Nanobody variants against a Plesiomonas shigelloides lectin domain protein

The target is a ricin B lectin domain-containing protein from Plesiomonas shigelloides, possibly a single domain of it. The site is a largely hydrophobic patch of strands, bordered by loops carrying small and charged residues. Every structure and binding outcome described here is a computational prediction, and none has been measured.

Target sequence: MDIIQSEKEDVTACGNITAPMVAETYMIKNCQTGGVLADSHGKLVVYIGAEYPDQRWAFIQNDSGMKIVNIHNCRCIADSHGTPVVYSGENYADQYWIMEPTAKAGIFKFKNCENNTYLMADNNKACVDAGAEKPSMLWRVSLV

Starting nanobody: EVQLVESGGGLVQAGGSLRLSCVASGITGPFLLQAWYRQPPGNERDWVATILGSSTTYADSVKGRFTVSRDNAKNTLYLQMNSLEPEDTATYYCWDLKYDIWGQGTLVTVSS

Computed backbone of the complex, before any changes:
Amino acid sequence: MDIIQSEKEDVTACGNITAPMVAETYMIKNCQTGGVLADSHGKLVVYIGAEYPDQRWAFIQNDSGMKIVNIHNCRCIADSHGTPVVYSGENYADQYWIMEPTAKAGIFKFKNCENNTYLMADNNKACVDAGAEKPSMLWRVSLV
Amino acid sequence: EVQLVESGGGLVQAGGSLRLSCVASGITGPFLLQAWYRQPPGNERDWVATILGSSTTYADSVKGRFTVSRDNAKNTLYLQMNSLEPEDTATYYCWDLKYDIWGQGTLVTVSS
């Protein structure tokens, strides 16, 4: 009950981003570590453990590209000068990502539109890198 | 109960064109991402093109020759293939991320 009520309140708080895609949420799981992207109290982490609502993301597309938005708290993933963060507020170019397919269906890389960096995991830490593809740059996306 | 059915494959001469269709049935709600893959004879399945909302991306080998599009009213994904080459010979599959399902494929054969 508390989780359901909290999720509804967070979705309501995200009302200005209420494209039809907000009704569908996804888990984003790192193929190397097995951890999931989570907004842990305003910090983007790659979490291994129990399921929590802060692990659910919506993909919101507009004319500038695609944002990855945590439905629980309305923060989006950004690459702030080489540091992946979650952010709410003004709209900046480092908040847009390309969901690059791989040869394996359901597995993607996320390329930052401004910095051309790829989202990756270093253990429980989210990070980015612009270099050659690494196993930790691969993410499984699944509907939840 | 969700199904994807590809059609439009066949034999075509090099330099020719084909349009593939993928009709979805049993789907509720909007799509997020759909893609075309292909499996050349005796090889692994390769990614061809993806549509995410209105945004499209392509494998380097088909960029500029293939166009992916969608008719939301018909729940149909299309692949327009122009300037076909013998290396495009493959069974083409559509895939839907939301349901993680594949069609049965449609064979495209490009003769020299």
């Amino acid at each position: 009950m508390d989780i359901i009520q909290s999720e509804k309140e967070d979705v309501t708080a995200c009302g200005n981003i209420t494209a039809p895609m907000v009704a569908e949420t996804y888990m984003i799981k790192n193929c190397q570590t097995g951890g999931v992207l989570a907004d842990s109290h305003g910090k983007l982490v790659v979490y291994i453990g129990a399921e929590y609502p802060d692990q659910r993301w919506a993909f919101i597309q507009n004319d500038s590209g695609m944002k990855i938005v945590n439905i629980h708290n309305c923060r989006c993933i950004a690459d702030s000068h080489g540091t992946p963060v979650v952010y709410s507020g003004e709209n900046y170019a480092d908040q847009y990502w390309i969901m690059e397919p791989t040869a394996k269906a359901g597995i993607f890389k996320f390329k930052n539109c401004e910095n051309n960096t790829y989202l990756m995991a270093d253990n429980n830490k989210a990070c980015v890198d612009a270099g050659a593809e690494k196993p930790s740059m691969l993410w499984r996306v699944s509907l939840v | 109960e969700v199904q994807l059915v590809e059609s439009g494959g066949g034999l075509v001469q090099a330099g020719g064109s084909l349009r593939l269709s993928c009709v979805a049935s049993g789907i509720t709600g909007p799509f997020l991402l759909q893609a075309w893959y292909r499996q050349p004879p005796g090889n692994e399945r390769d990614w061809v093109a993806t549509i995410l909302g209105s945004s499209t991306t392509y494998a380097d080998s088909v960029k500029g020759r293939f166009t992916v599009s969608r008719d939301n009213a018909k729940n149909t994904l299309y692949l327009q293939m122009n300037s076909l080459e013998p290396e495009d010979t493959a069974t083409y599959y559509c895939w839907d991320l939301k349901y993680d399902i594949w069609g049965q494929g449609t064979l495209v054969t490009v003769s020299s």

Numbering runs sequentially along each chain and follows no antibody scheme. All changes are in the nanobody, and each variant is built on the current lead, initially the starting design.

Variant 1 is p.Leu32Tyr + p.Ser54Arg. Leu32 in CDR1 rests against target Tyr26 and Phe59, while Ser54 in CDR2 grazes target Gln61. Predicted binding is much weaker. No reliable pose emerges, and the two changes cannot be judged separately here.

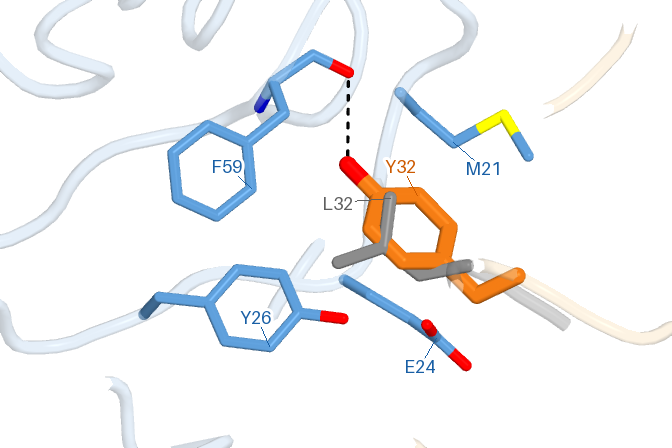
Close-up of p.Leu32Tyr, with the old side chain gray, the new one orange, and target Met21, Glu24, Tyr26 and Phe59 blue. Here and below, any dashes link polar atoms that lie close in one sampled model; the text follows the consensus of the predictions, so the two can differ.

Variant 2 is p.Leu33Phe + p.Leu52Gln. Leu33 in CDR1 touches target Met99 and Phe108. Leu52 in CDR2 lies against target Met66 and Met99, and its backbone hydrogen-bonds to Gln61. Predicted binding is about the same, so the lead stays. Phe33 adds target Pro101 to its contacts, while Gln52 retains only packing against Gln61. A gain may offset a loss, or neither may matter much.

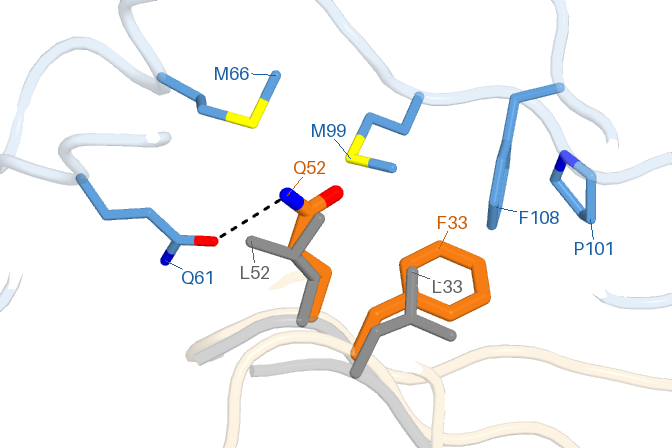
The changes p.Leu33Phe + p.Leu52Gln with target Gln61, Met66, Met99, Pro101 and Phe108.

Variant 3 is p.Leu97Val, in CDR3, where leucine contacts target Phe108 and Val141. It is a far poorer predicted binder and cannot be placed with confidence. Valine is shorter and branches nearer the backbone, so it probably fails to reach this hydrophobic pair.

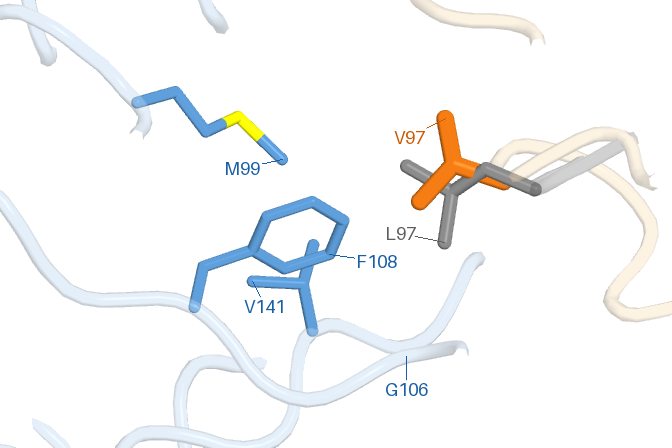
The change p.Leu97Val with target Met99, Gly106, Phe108 and Val141.

Variant 4, p.Leu52Tyr + p.Leu97Pro, replaces the leucine on the target's two methionines and the one on its Phe108 and Val141. Predicted binding is far weaker, with no dependable pose. Proline may shorten the reach of position 97 and distort CDR3, though tyrosine could also contribute.

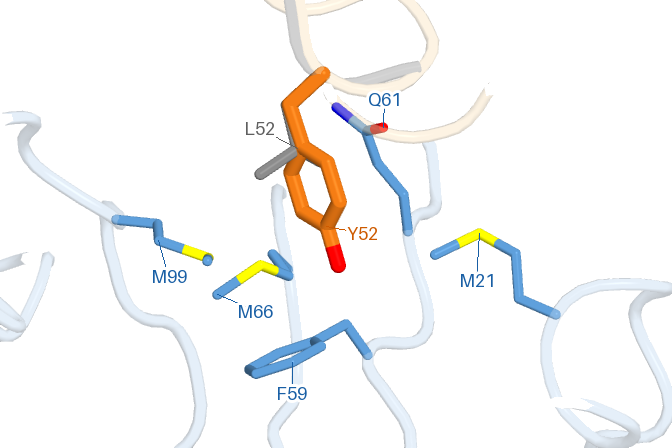
The change p.Leu52Tyr, laid onto the earlier design's pose, with target Phe59, Gln61, Met66 and Met99.

Variant 5 is p.Leu32Phe + p.Lys98Tyr. Leu32 meets target Tyr26 and Phe59, and Lys98 in CDR3 forms a salt bridge with target Glu24 while touching Leu143. The result is a much poorer predicted binder whose placement is uncertain. Tyrosine cannot form the salt bridge, a plausible cause that this pair does not isolate.

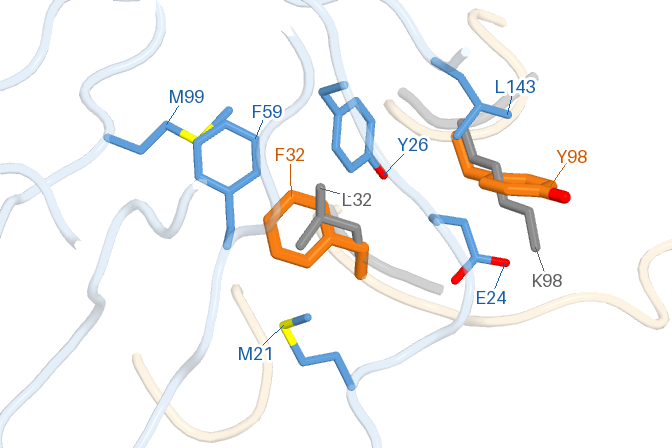
The changes p.Leu32Phe + p.Lys98Tyr with target Glu24, Tyr26, Phe59 and Leu143.

Variant 6 is p.Leu32Tyr alone, again at the contact with target Tyr26 and Phe59. Predicted binding is much weaker, and no pose is convincing. This change is therefore enough to account for variant 1. Its hydroxyl may be hard to accommodate against a nonpolar surface.

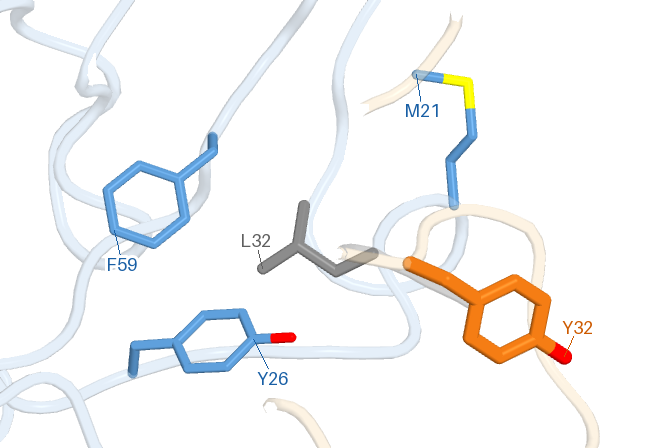
The change p.Leu32Tyr with target Met21, Tyr26 and Phe59.

Variant 7 is p.Asp100Asn, at a CDR3 residue with no persistent target contact. Predicted binding is stronger, and this becomes the current lead. Asn100 makes no steady contact either. Elsewhere, binder Leu33 loses target Met99 and binder Tyr37 loses target Ala103. The contacts do not explain the gain, though removing a negative charge might suit this acidic target.

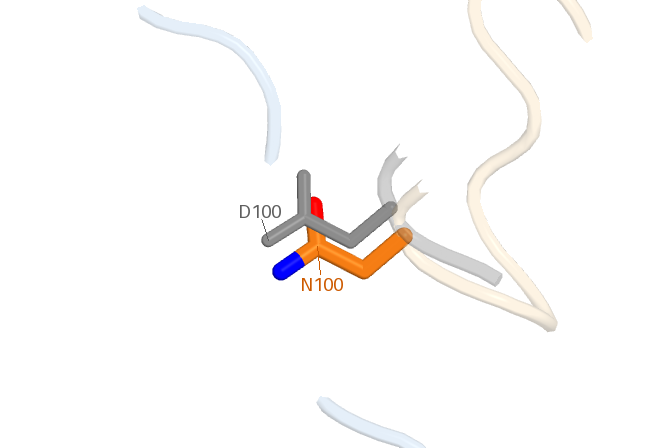
The change p.Asp100Asn, with no target residue near enough to draw.

Variant 8 is p.Leu32Tyr + p.Leu33Phe. Leu32 still meets target Tyr26 and Phe59, and Leu33 now touches only Phe108. This is a far poorer predicted binder, without a reliable pose. Given variant 6, Tyr32 is the likelier cause.

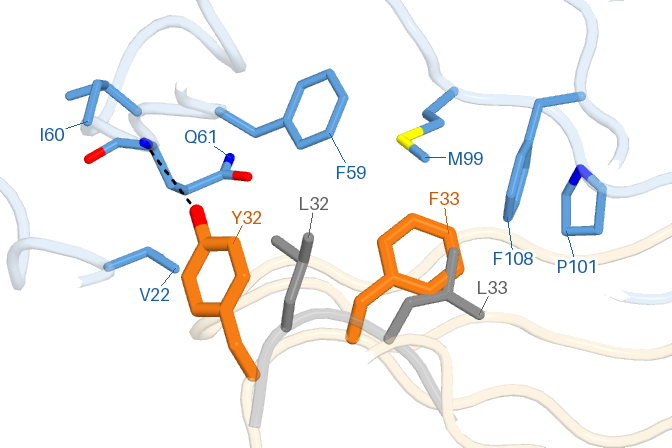
The changes p.Leu32Tyr + p.Leu33Phe with target Phe59, Met99, Pro101 and Phe108.

Variant 9 is p.Lys98Arg, at the lysine that pairs with target Glu24 and leans on Leu143. Predicted binding is much weaker. Arginine keeps the salt bridge but loses Leu143, while binder Tyr37 regains target Ala103. Charge alone seems insufficient, and lysine's slimmer end may fit where a broad guanidinium group does not.

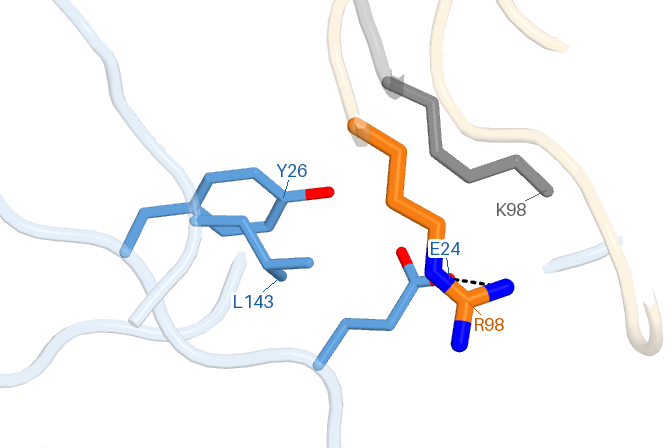
The change p.Lys98Arg with target Glu24, Tyr26 and Leu143.

Variant 10 is p.Leu32Ile + p.Gly53Thr. Leu32 sits on target Tyr26 and Phe59, and Gly53 in CDR2 brushes Gln61. Predicted binding comes out far weaker, with no trustworthy pose. Isoleucine may fit the aromatic pair badly, or CDR2 may need glycine's flexibility.

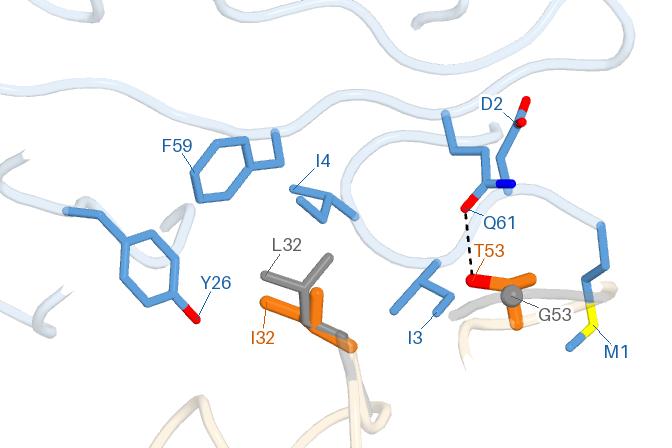
The changes p.Leu32Ile + p.Gly53Thr with target Ile4, Tyr26, Phe59 and Gln61.

Variant 11 is p.Thr28Tyr + p.Pro30Ser, at two CDR1 residues that only skim target Glu24. Predicted binding is essentially unchanged, and neither change is kept. Ser30 hydrogen-bonds to Glu24, while Tyr28 finds no steady partner. Binder Leu33 regains target Met99 and binder Thr50 loses target Pro101, so the effects may cancel.

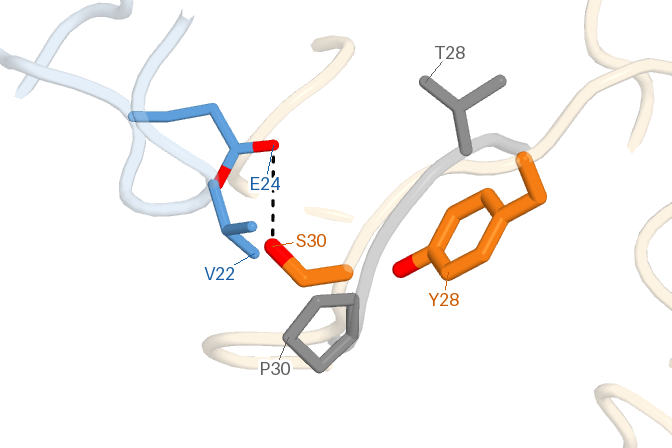
The changes p.Thr28Tyr + p.Pro30Ser with target Val22 and Glu24.

Variant 12 is p.Thr50Trp, in CDR2, where threonine rests on target Pro101. It is a much poorer predicted binder. Tryptophan keeps Pro101 and adds target Met99, so the contacts do not explain the loss. Its bulk may crowd the neighboring side chains.

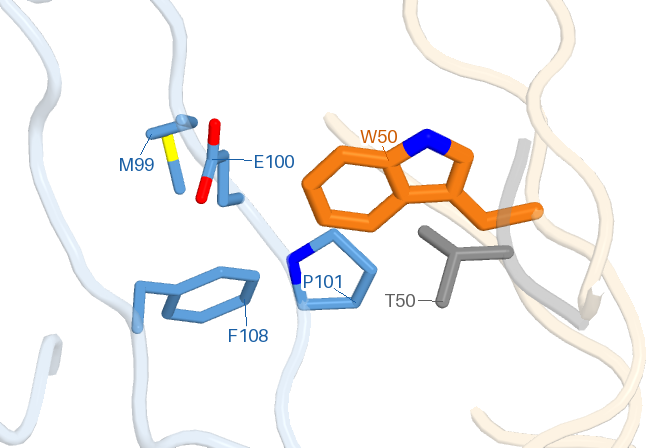
The change p.Thr50Trp with target Met99, Glu100, Pro101 and Phe108.

Variant 13 is p.Leu33Val + p.Leu97Thr. Both leucines touch target Phe108, and Leu97 also reaches Val141. Predicted binding is far weaker and the pose is unresolved. Two shorter side chains, one of them polar, probably cover Phe108 poorly, consistent with variant 3.

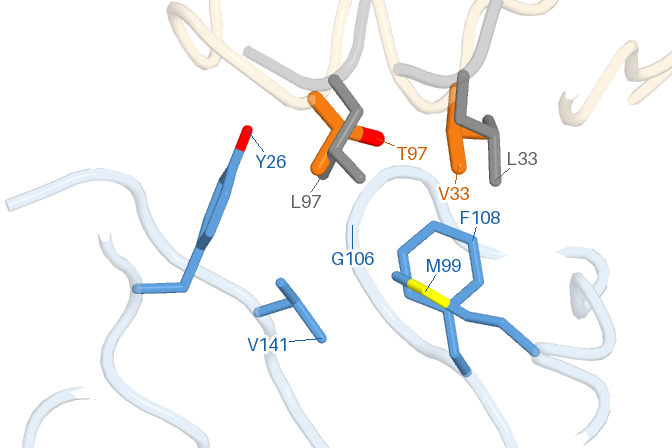
The changes p.Leu33Val + p.Leu97Thr with target Met99, Phe108 and Val141.

Variant 14 is p.Leu32Phe + p.Ser54Tyr. Leu32 contacts target Tyr26 and Phe59, while Ser54 has no steady contact in the current lead. This is a better predicted binder, and both changes carry forward. Phe32 keeps the aromatic pair and adds target Met99. Tyr54 lies against target Gln61 and Asn62 and hydrogen-bonds to the backbone of Asn62 and Asp63. Either change could supply the gain. A ring without a hydroxyl appears acceptable at position 32, which points to Tyr98 as the trouble in variant 5.

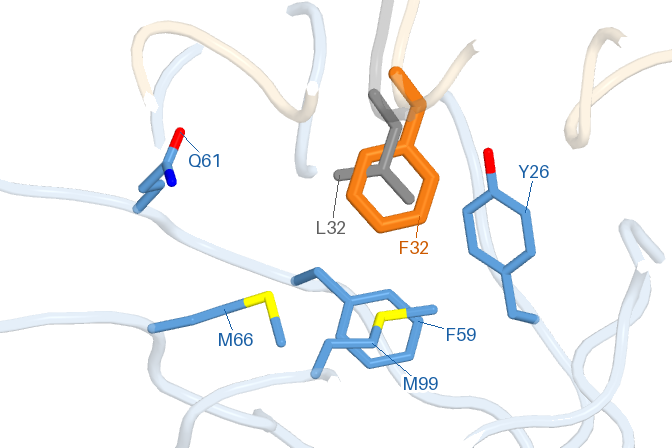
The change p.Leu32Phe with target Tyr26, Phe59 and Met99.

Variant 15 is p.Thr57Trp + p.Trp95Ile. Thr57 in CDR2 lightly touches target Pro101, and Trp95 in CDR3 covers target Ala105, Gly106 and Phe108. Predicted binding is much weaker, with no credible placement. Losing the broad ring at 95 may be responsible, as may the added bulk at 57.

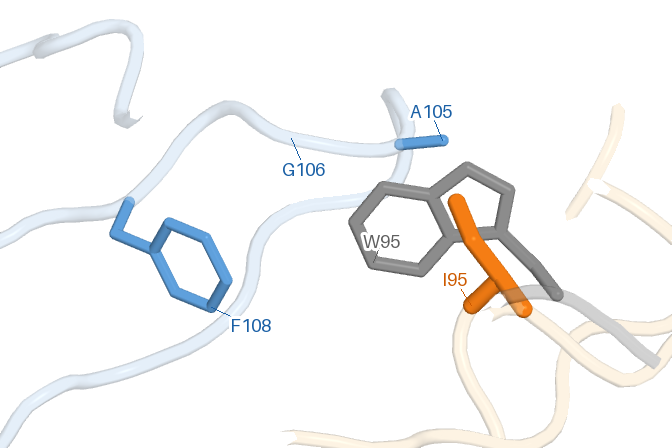
The change p.Trp95Ile with target Ala105, Gly106 and Phe108.

Variant 16 is p.Pro30Ala + p.Leu52Phe. Pro30 now grazes target Pro20, and Leu52 still contacts target Gln61, Met66 and Met99. The variant is a poorer predicted binder. Ala30 has no lasting contact, Phe52 keeps only Met99, and the backbone hydrogen bond to Gln61 passes to binder Gly53. The ring may displace CDR2, although losing proline could also loosen CDR1.

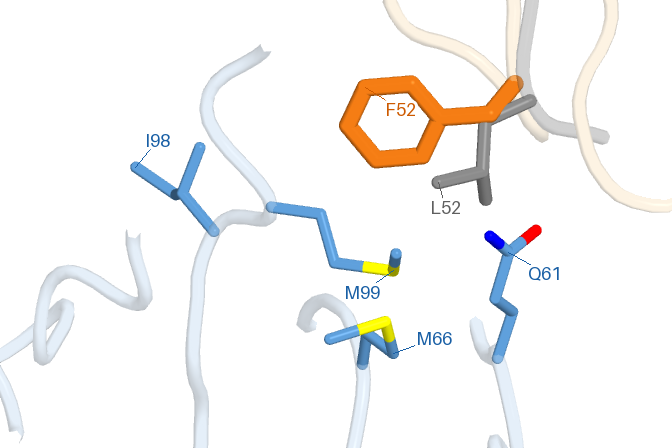
The change p.Leu52Phe with target Gln61, Met66, Ile98 and Met99.

Variant 17 is p.Tyr54Asn, at the tyrosine lying along target Gln61 to Asp63. Predicted binding stays about level, and the lead keeps Tyr54. Asn54 only brushes Gln61, so the tyrosine's contacts seem dispensable. This suggests, without proving, that Phe32 supplies most of the gain in variant 14.

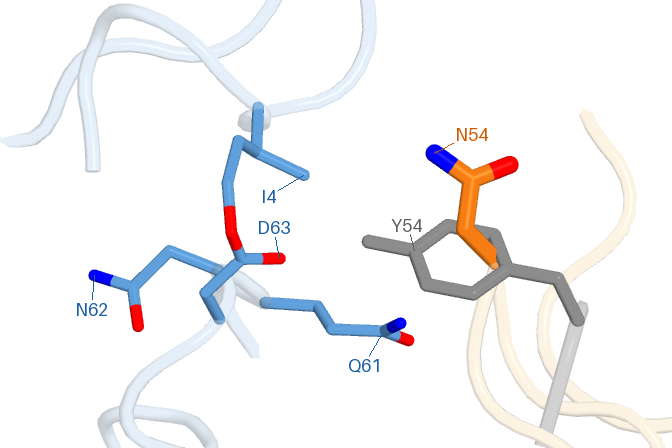
The change p.Tyr54Asn with target Ile4, Gln61, Asn62 and Asp63.

Variant 18 is p.Leu52Ile. The leucine touches target Met66 and Met99 and bonds through its backbone to Gln61. Predicted binding is stronger, making this the current lead. Ile52 keeps the hydrogen bond but loses both methionines. Binder Tyr54 gains a backbone hydrogen bond to target Gln61, and binder Thr57 settles against target Pro101. Branching near the backbone may seat CDR2 better as a whole.

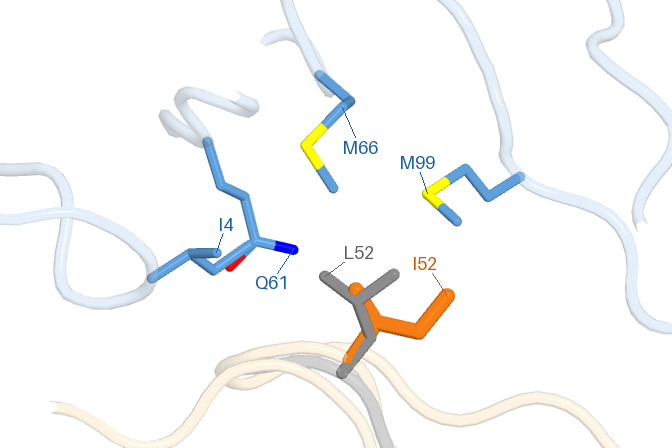
The change p.Leu52Ile with target Ile4, Gln61, Met66 and Met99.

The best design overall is variant 18, carrying p.Leu32Phe + p.Leu52Ile + p.Ser54Tyr + p.Asp100Asn. It is a far better predicted binder than the start, and its interface is modelled with confidence.

Final nanobody: EVQLVESGGGLVQAGGSLRLSCVASGITGPFFLQAWYRQPPGNERDWVATIIGYSTTYADSVKGRFTVSRDNAKNTLYLQMNSLEPEDTATYYCWDLKYNIWGQGTLVTVSS

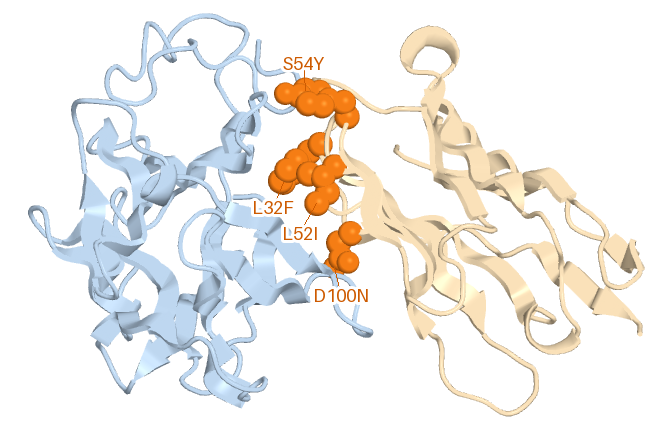
The whole final complex, with the target pale blue, the binder pale orange, and side chains that differ from the start as orange spheres.

Against this target, the predictions favor a closely fitted hydrophobic center. Binder Phe32 meets target Ile4, Tyr26, Phe59 and Met99, binder Leu33 and Leu97 cover target Phe108, and Leu97 extends to Val141. Binder Tyr37, Trp95 and Trp102 hold the target loop around Ala105, with Tyr37 hydrogen-bonding to its backbone, while binder Trp47, Thr50 and Thr57 surround target Pro101.

At the edges, they favor lysine at binder position 98, reaching both target Glu24 and Leu143, and isoleucine at 52, with the CDR2 backbone bonded to target Gln61. Neutral asparagine is preferred to aspartate at binder position 100, and positions 28, 30 and 54 appear more tolerant. The clearest things to avoid are tyrosine at 32, tryptophan at 50, valine at 97 and arginine at 98. Aromatic rings at 52 and removal of Trp95 are also suspect, though seen only in paired changes. Side-chain shape seems to matter more to predicted binding than simply adding contacts.